Client: This site on the Paenibacillus alvei transglycosylase mixes greasy helix and strand surfaces with lysines and polar amides. How can a nanobody cover the first while satisfying the rest?

The target is: MNCTCNQCKHEFDIDVQSRVLFDDVEEMYFTCPKCSEHYRVTVSNTDIRKKIKQIQKATADGNVNRMKKLKKQVNKMVEDLKEEVKNHG

The starting nanobody is: EVQLQASGGGLVQPGGSLRLSCAASGITSGIAFTSWYRQAPGKQREVVATIDDDGDANYQDSVEGRFTISRDMAKNTVYLQMNSLKPEDTAVYFCNAMVLRGGLRDYWGQGTQVTVSS

Structure prediction before any mutation:
């Protein structure tokens, strides 16, 4: 996967890495190899990952309403986690 | 961005076998689970099977025991092995990836036609 760095305009192949930020919070990210600009792909924690397994089950059951409700809950959880990550440091 | 390419459809006789492939490209990190759906003419699209990052699979009752979903992590590809095919399995098959990207988003591949006919 190729992209252009927003900061220095270097073209590179994306290499996604992951790290634990704190507690059970994980970040997936990549960096520009030329200027080291950091690009966040996503954050998650154990509760988010657990809820996503519930979405898989609802999907497999064909329960569209439950799947939509659970997706809404996860999206809220991710927004709350993003705020927690911003305030943690 | 995640891009999905489904392939492997075809025409087979009842009792035959096909293997479908769903190759993912782009930023494929954060795919939580992948699903195969199918849509027969005049019917609503329905889930067939799902598989997550832990390898946990779920199947629709009508295909359990006949279909197997699997994945090759190195190739970013999910397979649907379809055995003992029946005319009622005739449909366009689609793959879908549920991806965590600042929120949950799903991505669809183009369909591949499976036709089971004598």
């Amino acid at each position: 996967m190729n992209c252009t760095c927003n900061q220095c305009k270097h073209e590179f192949d994306i290499d996604v890495q992951s790290r634990v930020l704190f507690d059970d919070v994980e970040e997936m990210y990549f960096t520009c190899p030329k200027c080291s600009e950091h690009y966040r792909v996503t954050v998650s924690n154990t509760d988010i990952r657990k809820k996503i397994k519930q979405i898989q089950k609802a999907t497999a059951d064909g329960n569209v309403n439950r799947m939509k409700k659970l997706k809404k809950q996860v999206n809220k959880m991710v927004e709350d986690l993003k705020e927690e990550v911003k305030n943690h440091g | 961005e995640v891009q999905l390419q489904a392939s492997g459809g075809g025409l087979v006789q009842p009792g035959g076998s096909l293997r479908l492939s769903c190759a993912a490209s782009g930023i494929t990190s954060g795919i939580a689970f992948t699903s195969w759906y199918r849509q027969a003419p005049g019917k609503q699209r329905e889930v067939v099977a799902t598989i997550d990052d832990d390898g946990d699979a779920n199947y629709q009752d009508s295909v359990e025991g006949r279909f197997t979903i699997s994945r090759d992590m190195a190739k970013n590809t999910v397979y649907l092995q379809m055995n003992s095919l029946k005319p009622e399995d005739t449909a366009v098959y689609f793959c879908n990836a549920m991806v965590l990207r600042g929120g949950l988003r799903d991505y669809w591949g183009q369909g591949t036609q499976v036709t089971v006919s004598s």

Consultant: We can judge that as mutations are tried, though every structure and binding outcome here is computed, not measured. Numbering runs sequentially along each chain, without an antibody scheme.

Client: Are leucine in place of the binder's Asn58 and aspartate in place of Gly102 predicted to strengthen or weaken binding?

Consultant: They are predicted to strengthen it, making this the current lead. In CDR2, Asn58 meets only the target's Ala60, while leucine also reaches Gln56 and Lys57. In CDR3, Asp102 trades a backbone hydrogen bond to target Lys82 for a salt bridge. Either mutation could be responsible.

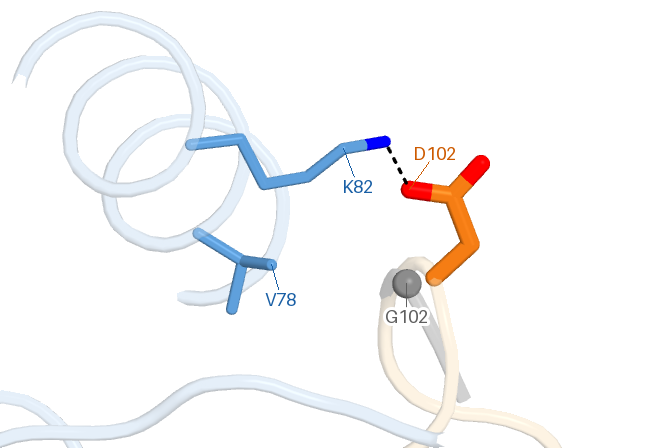
Aspartate in place of Gly102 near target Val78 and Lys82, with old side chains gray, new ones orange and target residues blue. Throughout, dashed lines are the polar contacts of just the one model drawn; the text counts only contacts that most of the models share.

Client: Do methionine in place of Ile27, leucine in place of Ile51 and glutamine in place of Leu104 reduce affinity?

Consultant: Yes, predicted affinity falls sharply. Leu104 in CDR3 nestles against the target's Ile52, Lys71 and Val74. Glutamine loses both hydrophobic partners, a likely cause, since the other two positions keep their contacts.

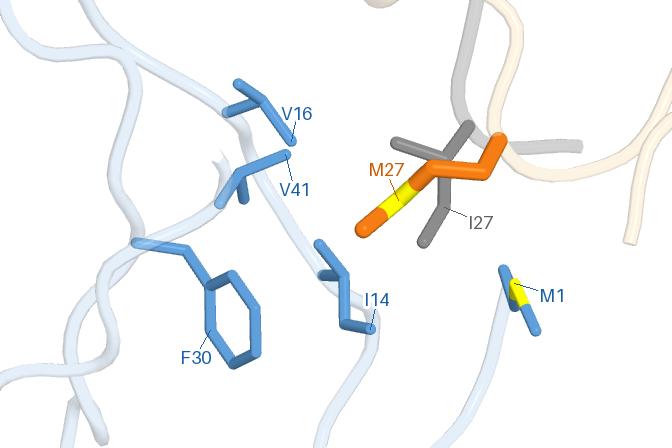
Methionine in place of Ile27, near target Met1, Ile14 and Phe30.

Client: Do arginine in place of Thr50, threonine in place of Leu100 and alanine in place of Gly103 make the association less stable?

Consultant: Yes, far less stable in the prediction, with no reliable bound arrangement. In the current lead, Thr50 hydrogen-bonds to target Gln56 and Leu100 rests on target Ile52. Arginine may crowd the helix, and threonine offers less greasy surface.

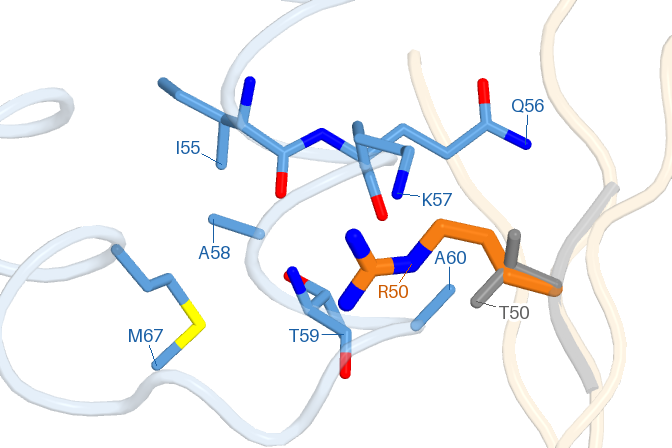
Arginine in place of Thr50, overlaid on the earlier pose near target Gln56 and Ala60.

Client: Suppose the binder has arginine in place of Ser29, leucine in place of Arg101 and arginine in place of Leu104. What happens?

Consultant: Binding would probably weaken greatly. No dependable complex emerges, so the new contacts are unknown, but a charge at 104 plausibly suits the target's Ile52 and Val74 poorly.

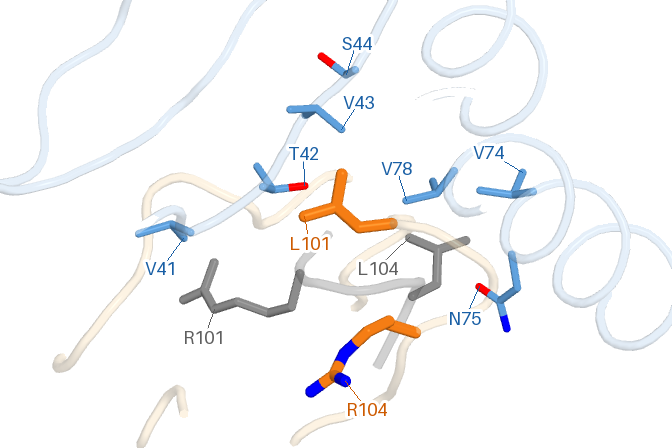
Arginine in place of Leu104 and leucine in place of Arg101, overlaid on the earlier pose near target Val41 and Val74.

Client: Give me a call on glutamate in place of Ile27 and tryptophan in place of Asp102: keep, cut or indifferent?

Consultant: Cut; predicted binding worsens. Tryptophan spreads over the target from Arg40 to Val43 but gives up the Lys82 salt bridge, while Glu27 loses target Ile14. The added surface apparently cannot repay those losses.

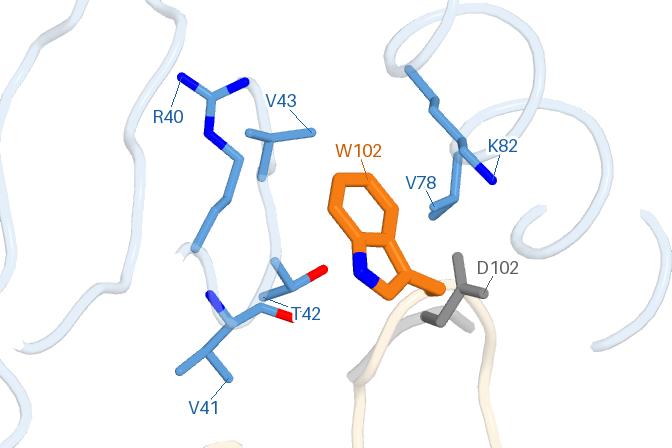
Tryptophan in place of Asp102, near target Arg40 to Val43 and Lys82.

Client: Should aspartate in place of Gly26 and glutamine in place of Ser29 strengthen or weaken binding?

Consultant: They are predicted to weaken it. In CDR1, Asp26 settles against target Met1 and Gln29 retains target Val16, but neighboring Ile27 slips off target Ile14, which may contribute.

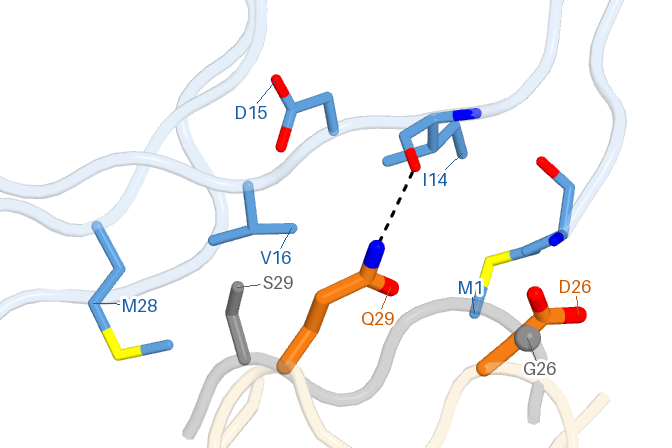
Glutamine in place of Ser29 and aspartate in place of Gly26, near target Met1 and Val16.

Client: Do threonine in place of Asp56, glycine in place of Arg101 and arginine in place of Gly103 reduce affinity?

Consultant: No, predicted affinity rises, and this becomes the current lead. The contacts don't explain why. Positions 56 and 101 keep backbone hydrogen bonds to the target's Gln56 and Thr42, Arg103 only grazes its Asn75, and binder positions 56 and 102 lose salt bridges.

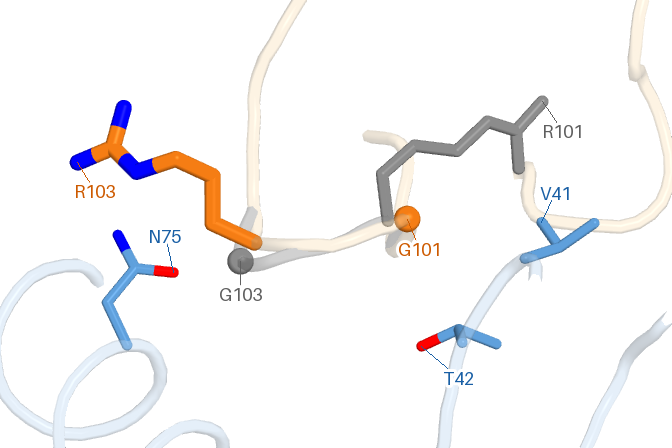
Glycine in place of Arg101 and arginine in place of Gly103, near target Val41, Thr42 and Asn75.

Client: Do proline in place of Phe33, aspartate in place of Ser35 and phenylalanine in place of Leu104 destabilize the association?

Consultant: Yes, the modelled association is much less stable, with no trustworthy pose. Phe33 in CDR1 normally covers the target's Ile52, Ile55, Gln56 and Thr59, which proline could hardly span. A ring at 104 may also be too bulky.

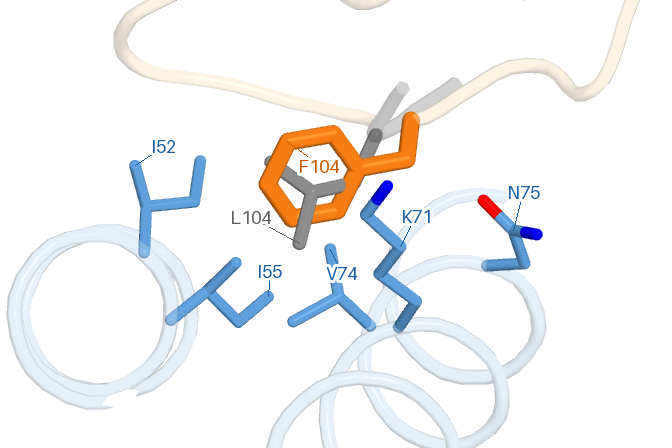
Phenylalanine in place of Leu104, near target Ile52, Lys71 and Val74.

Client: What would happen with lysine in place of Ser29 and asparagine in place of Thr50?

Consultant: Probably little change in binding, so the current lead stays. Lys29 still meets target Val16. Asn50 loses target Ala60 but hydrogen-bonds to both the side chain and backbone of Gln56, suggesting another small polar residue can serve.

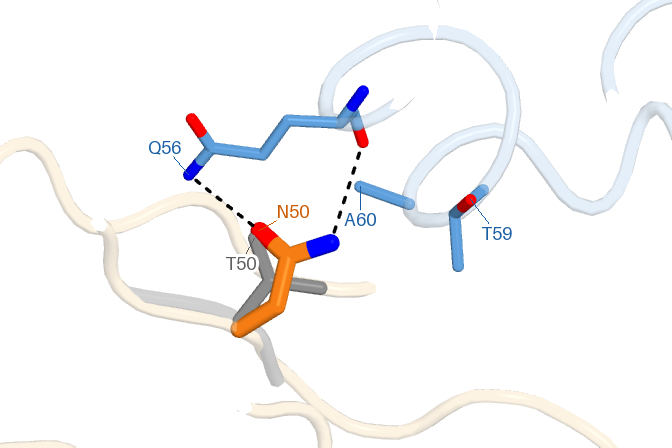
Asparagine in place of Thr50, near target Gln56, Thr59 and Ala60.

Client: Keep, cut or indifferent: phenylalanine in place of Gly30 and asparagine in place of Arg103?

Consultant: Cut; computed binding worsens. Both residues gain contact, Phe30 with the target's Val16, Met28 and Val41, and Asn103 with its Asn75. However, the binder's Ile27 loses Val41, so the ring may displace an existing contact.

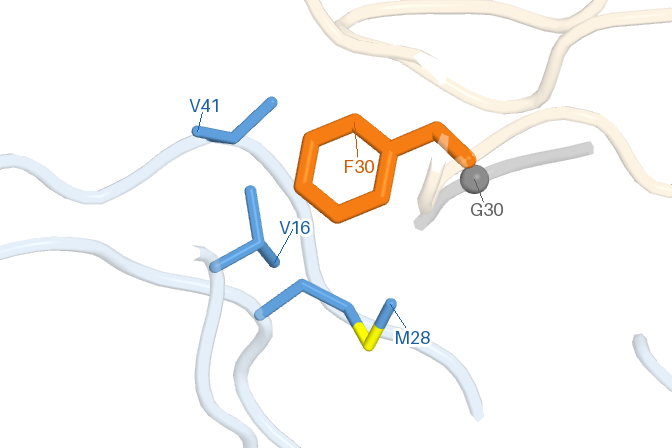
Phenylalanine in place of Gly30, near target Val16, Met28 and Val41.

Client: Is a design with leucine in place of Thr50, serine in place of Leu100 and leucine in place of Arg103 predicted to bind more strongly or weakly?

Consultant: Far more weakly, and the prediction finds no convincing placement. Leu50 cannot make threonine's hydrogen bond to target Gln56, and Ser100 offers little to target Ile52. Either could matter.

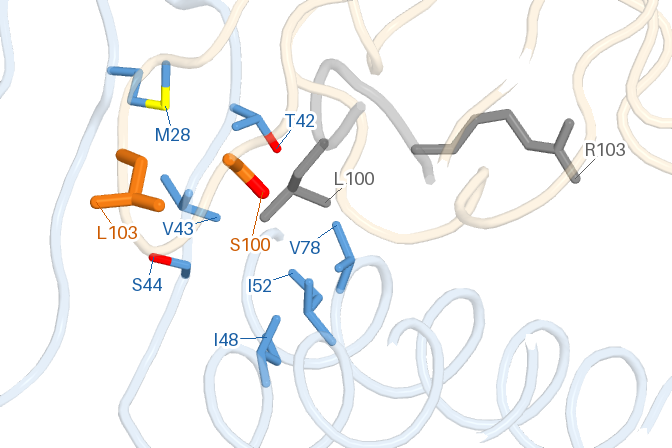
Serine in place of Leu100 and leucine in place of Arg103, near target Thr42, Ile52 and Val78.

Client: Do asparagine in place of Gly30 and glutamate in place of both Asp52 and Asp53 reduce affinity?

Consultant: No, expected affinity is about the same, and the current lead stands. Glu52 preserves the salt bridge to target Lys53, so charge may matter more than length. Asn30 picks up target Val41, and Glu53 makes no lasting contact.

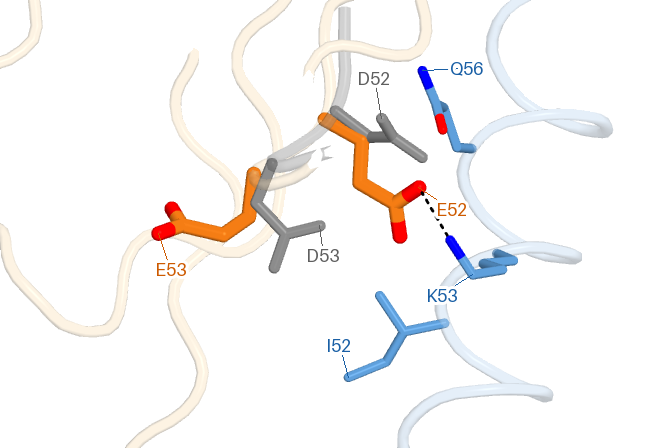
Glutamate in place of Asp52 and Asp53, near target Ile52, Lys53 and Gln56.

Client: Do arginine in place of Gly26, aspartate in place of Phe33 and phenylalanine in place of Asp52 make the complex less stable?

Consultant: Yes, predicted stability drops steeply, and the binder shifts. Asp33 only brushes the helix that the ring covers, Phe52 cannot form a salt bridge with target Lys53, and Thr50 loses its hydrogen bond to target Gln56. Acid and aromatic each seem misplaced.

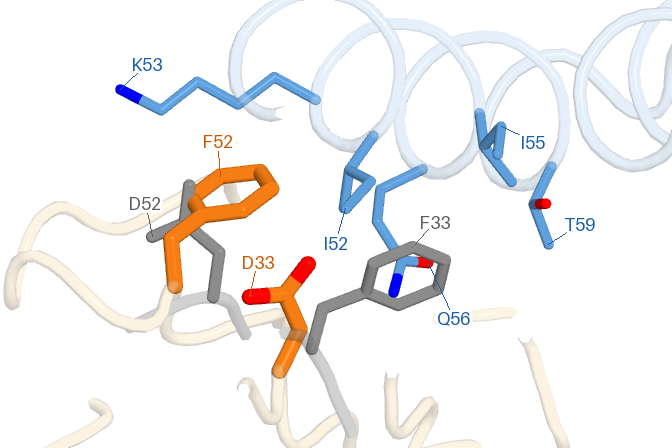
Aspartate in place of Phe33 and phenylalanine in place of Asp52, near target Ile52, Lys53 and Gln56.

Client: Suppose we take alanine in place of Gly30, arginine in place of Ala32 and glutamate in place of Arg105. What happens?

Consultant: Binding would likely improve, and this becomes the current lead. Arg32 lies against target Ile52, which alanine only skims, perhaps using its hydrocarbon stem. Asp102 regains its salt bridge to target Lys82, despite nearing the like-charged Glu79. Ala30 touches the target lightly and Glu105 has no steady contact, but no mutation can be credited alone.

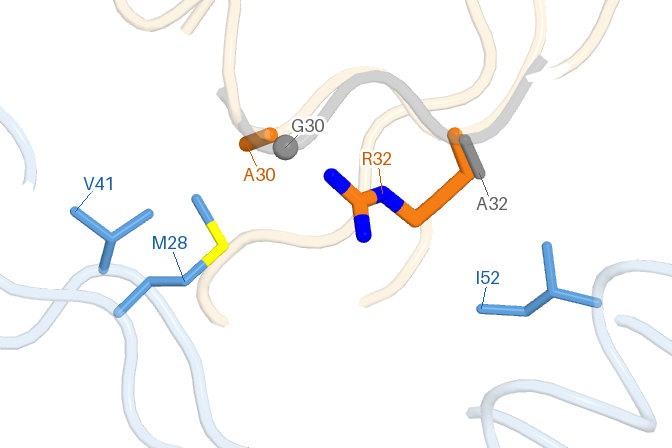
Arginine in place of Ala32 and alanine in place of Gly30, near target Met28, Val41 and Ile52.

Client: Your call on proline in place of Ile51, tyrosine in place of Asp52 and lysine in place of Arg103?

Consultant: Cut; modelled binding worsens. Binder positions 52 and 54 lose their salt bridges to target Lys53, though Asp53 gains one. Thr50 and Thr56 lose hydrogen bonds to target Gln56, and a new backbone bond from Pro51 apparently cannot compensate.

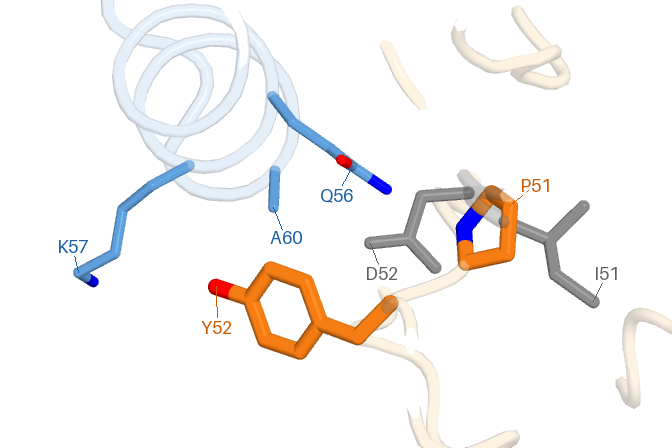
Tyrosine in place of Asp52 and proline in place of Ile51, near target Gln56, Lys57 and Ala60, with the old binder overlaid on the new pose.

Client: Would glycine in place of Arg32 and isoleucine in place of Ser35 strengthen or weaken binding?

Consultant: They are predicted to weaken it. Ile35 gains contact with target Thr59, but glycine nearly abandons target Ile52, and the binder's Val47 and Thr50 lose target Ala60. The losses seem to outweigh the gains.

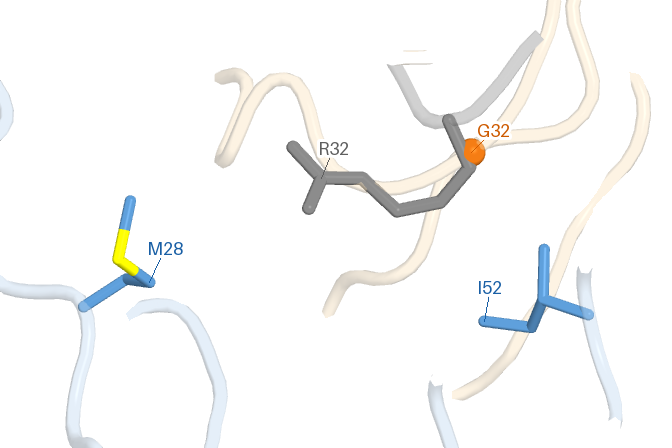
Glycine in place of Arg32, near target Met28 and Ile52.

Client: Which design is best overall?

Consultant: The one carrying Ala30, Arg32, Thr56, Leu58, Gly101, Asp102, Arg103 and Glu105. It is predicted to bind far better than the start, with a confidently modelled interface.

Its sequence is: EVQLQASGGGLVQPGGSLRLSCAASGITSAIRFTSWYRQAPGKQREVVATIDDDGTALYQDSVEGRFTISRDMAKNTVYLQMNSLKPEDTAVYFCNAMVLGDRLEDYWGQGTQVTVSS

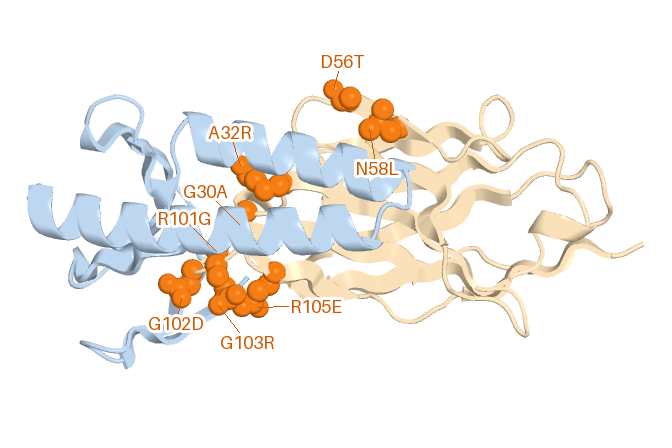
The final complex, with the target pale blue, the binder pale orange and side chains that differ from the start as orange spheres.

Client: What does this target want from a binder?

Consultant: The predictions favor hydrophobic cover around the target's Ile52: an aromatic ring at binder position 33, leucines at 100 and 104, and perhaps a long side chain at 32. They also favor a small hydrogen-bonding residue at 50 for target Gln56, leucine at 58 along the same helix, and acids at 52, 54 and 102 for the target's Lys53 and Lys82.

Because the mutations come in groups, these preferences are inferences. They argue against polar residues at 33, 100 or 104, bulk at 50, and trading salt bridges for aromatic rings, even when a ring touches more of the target.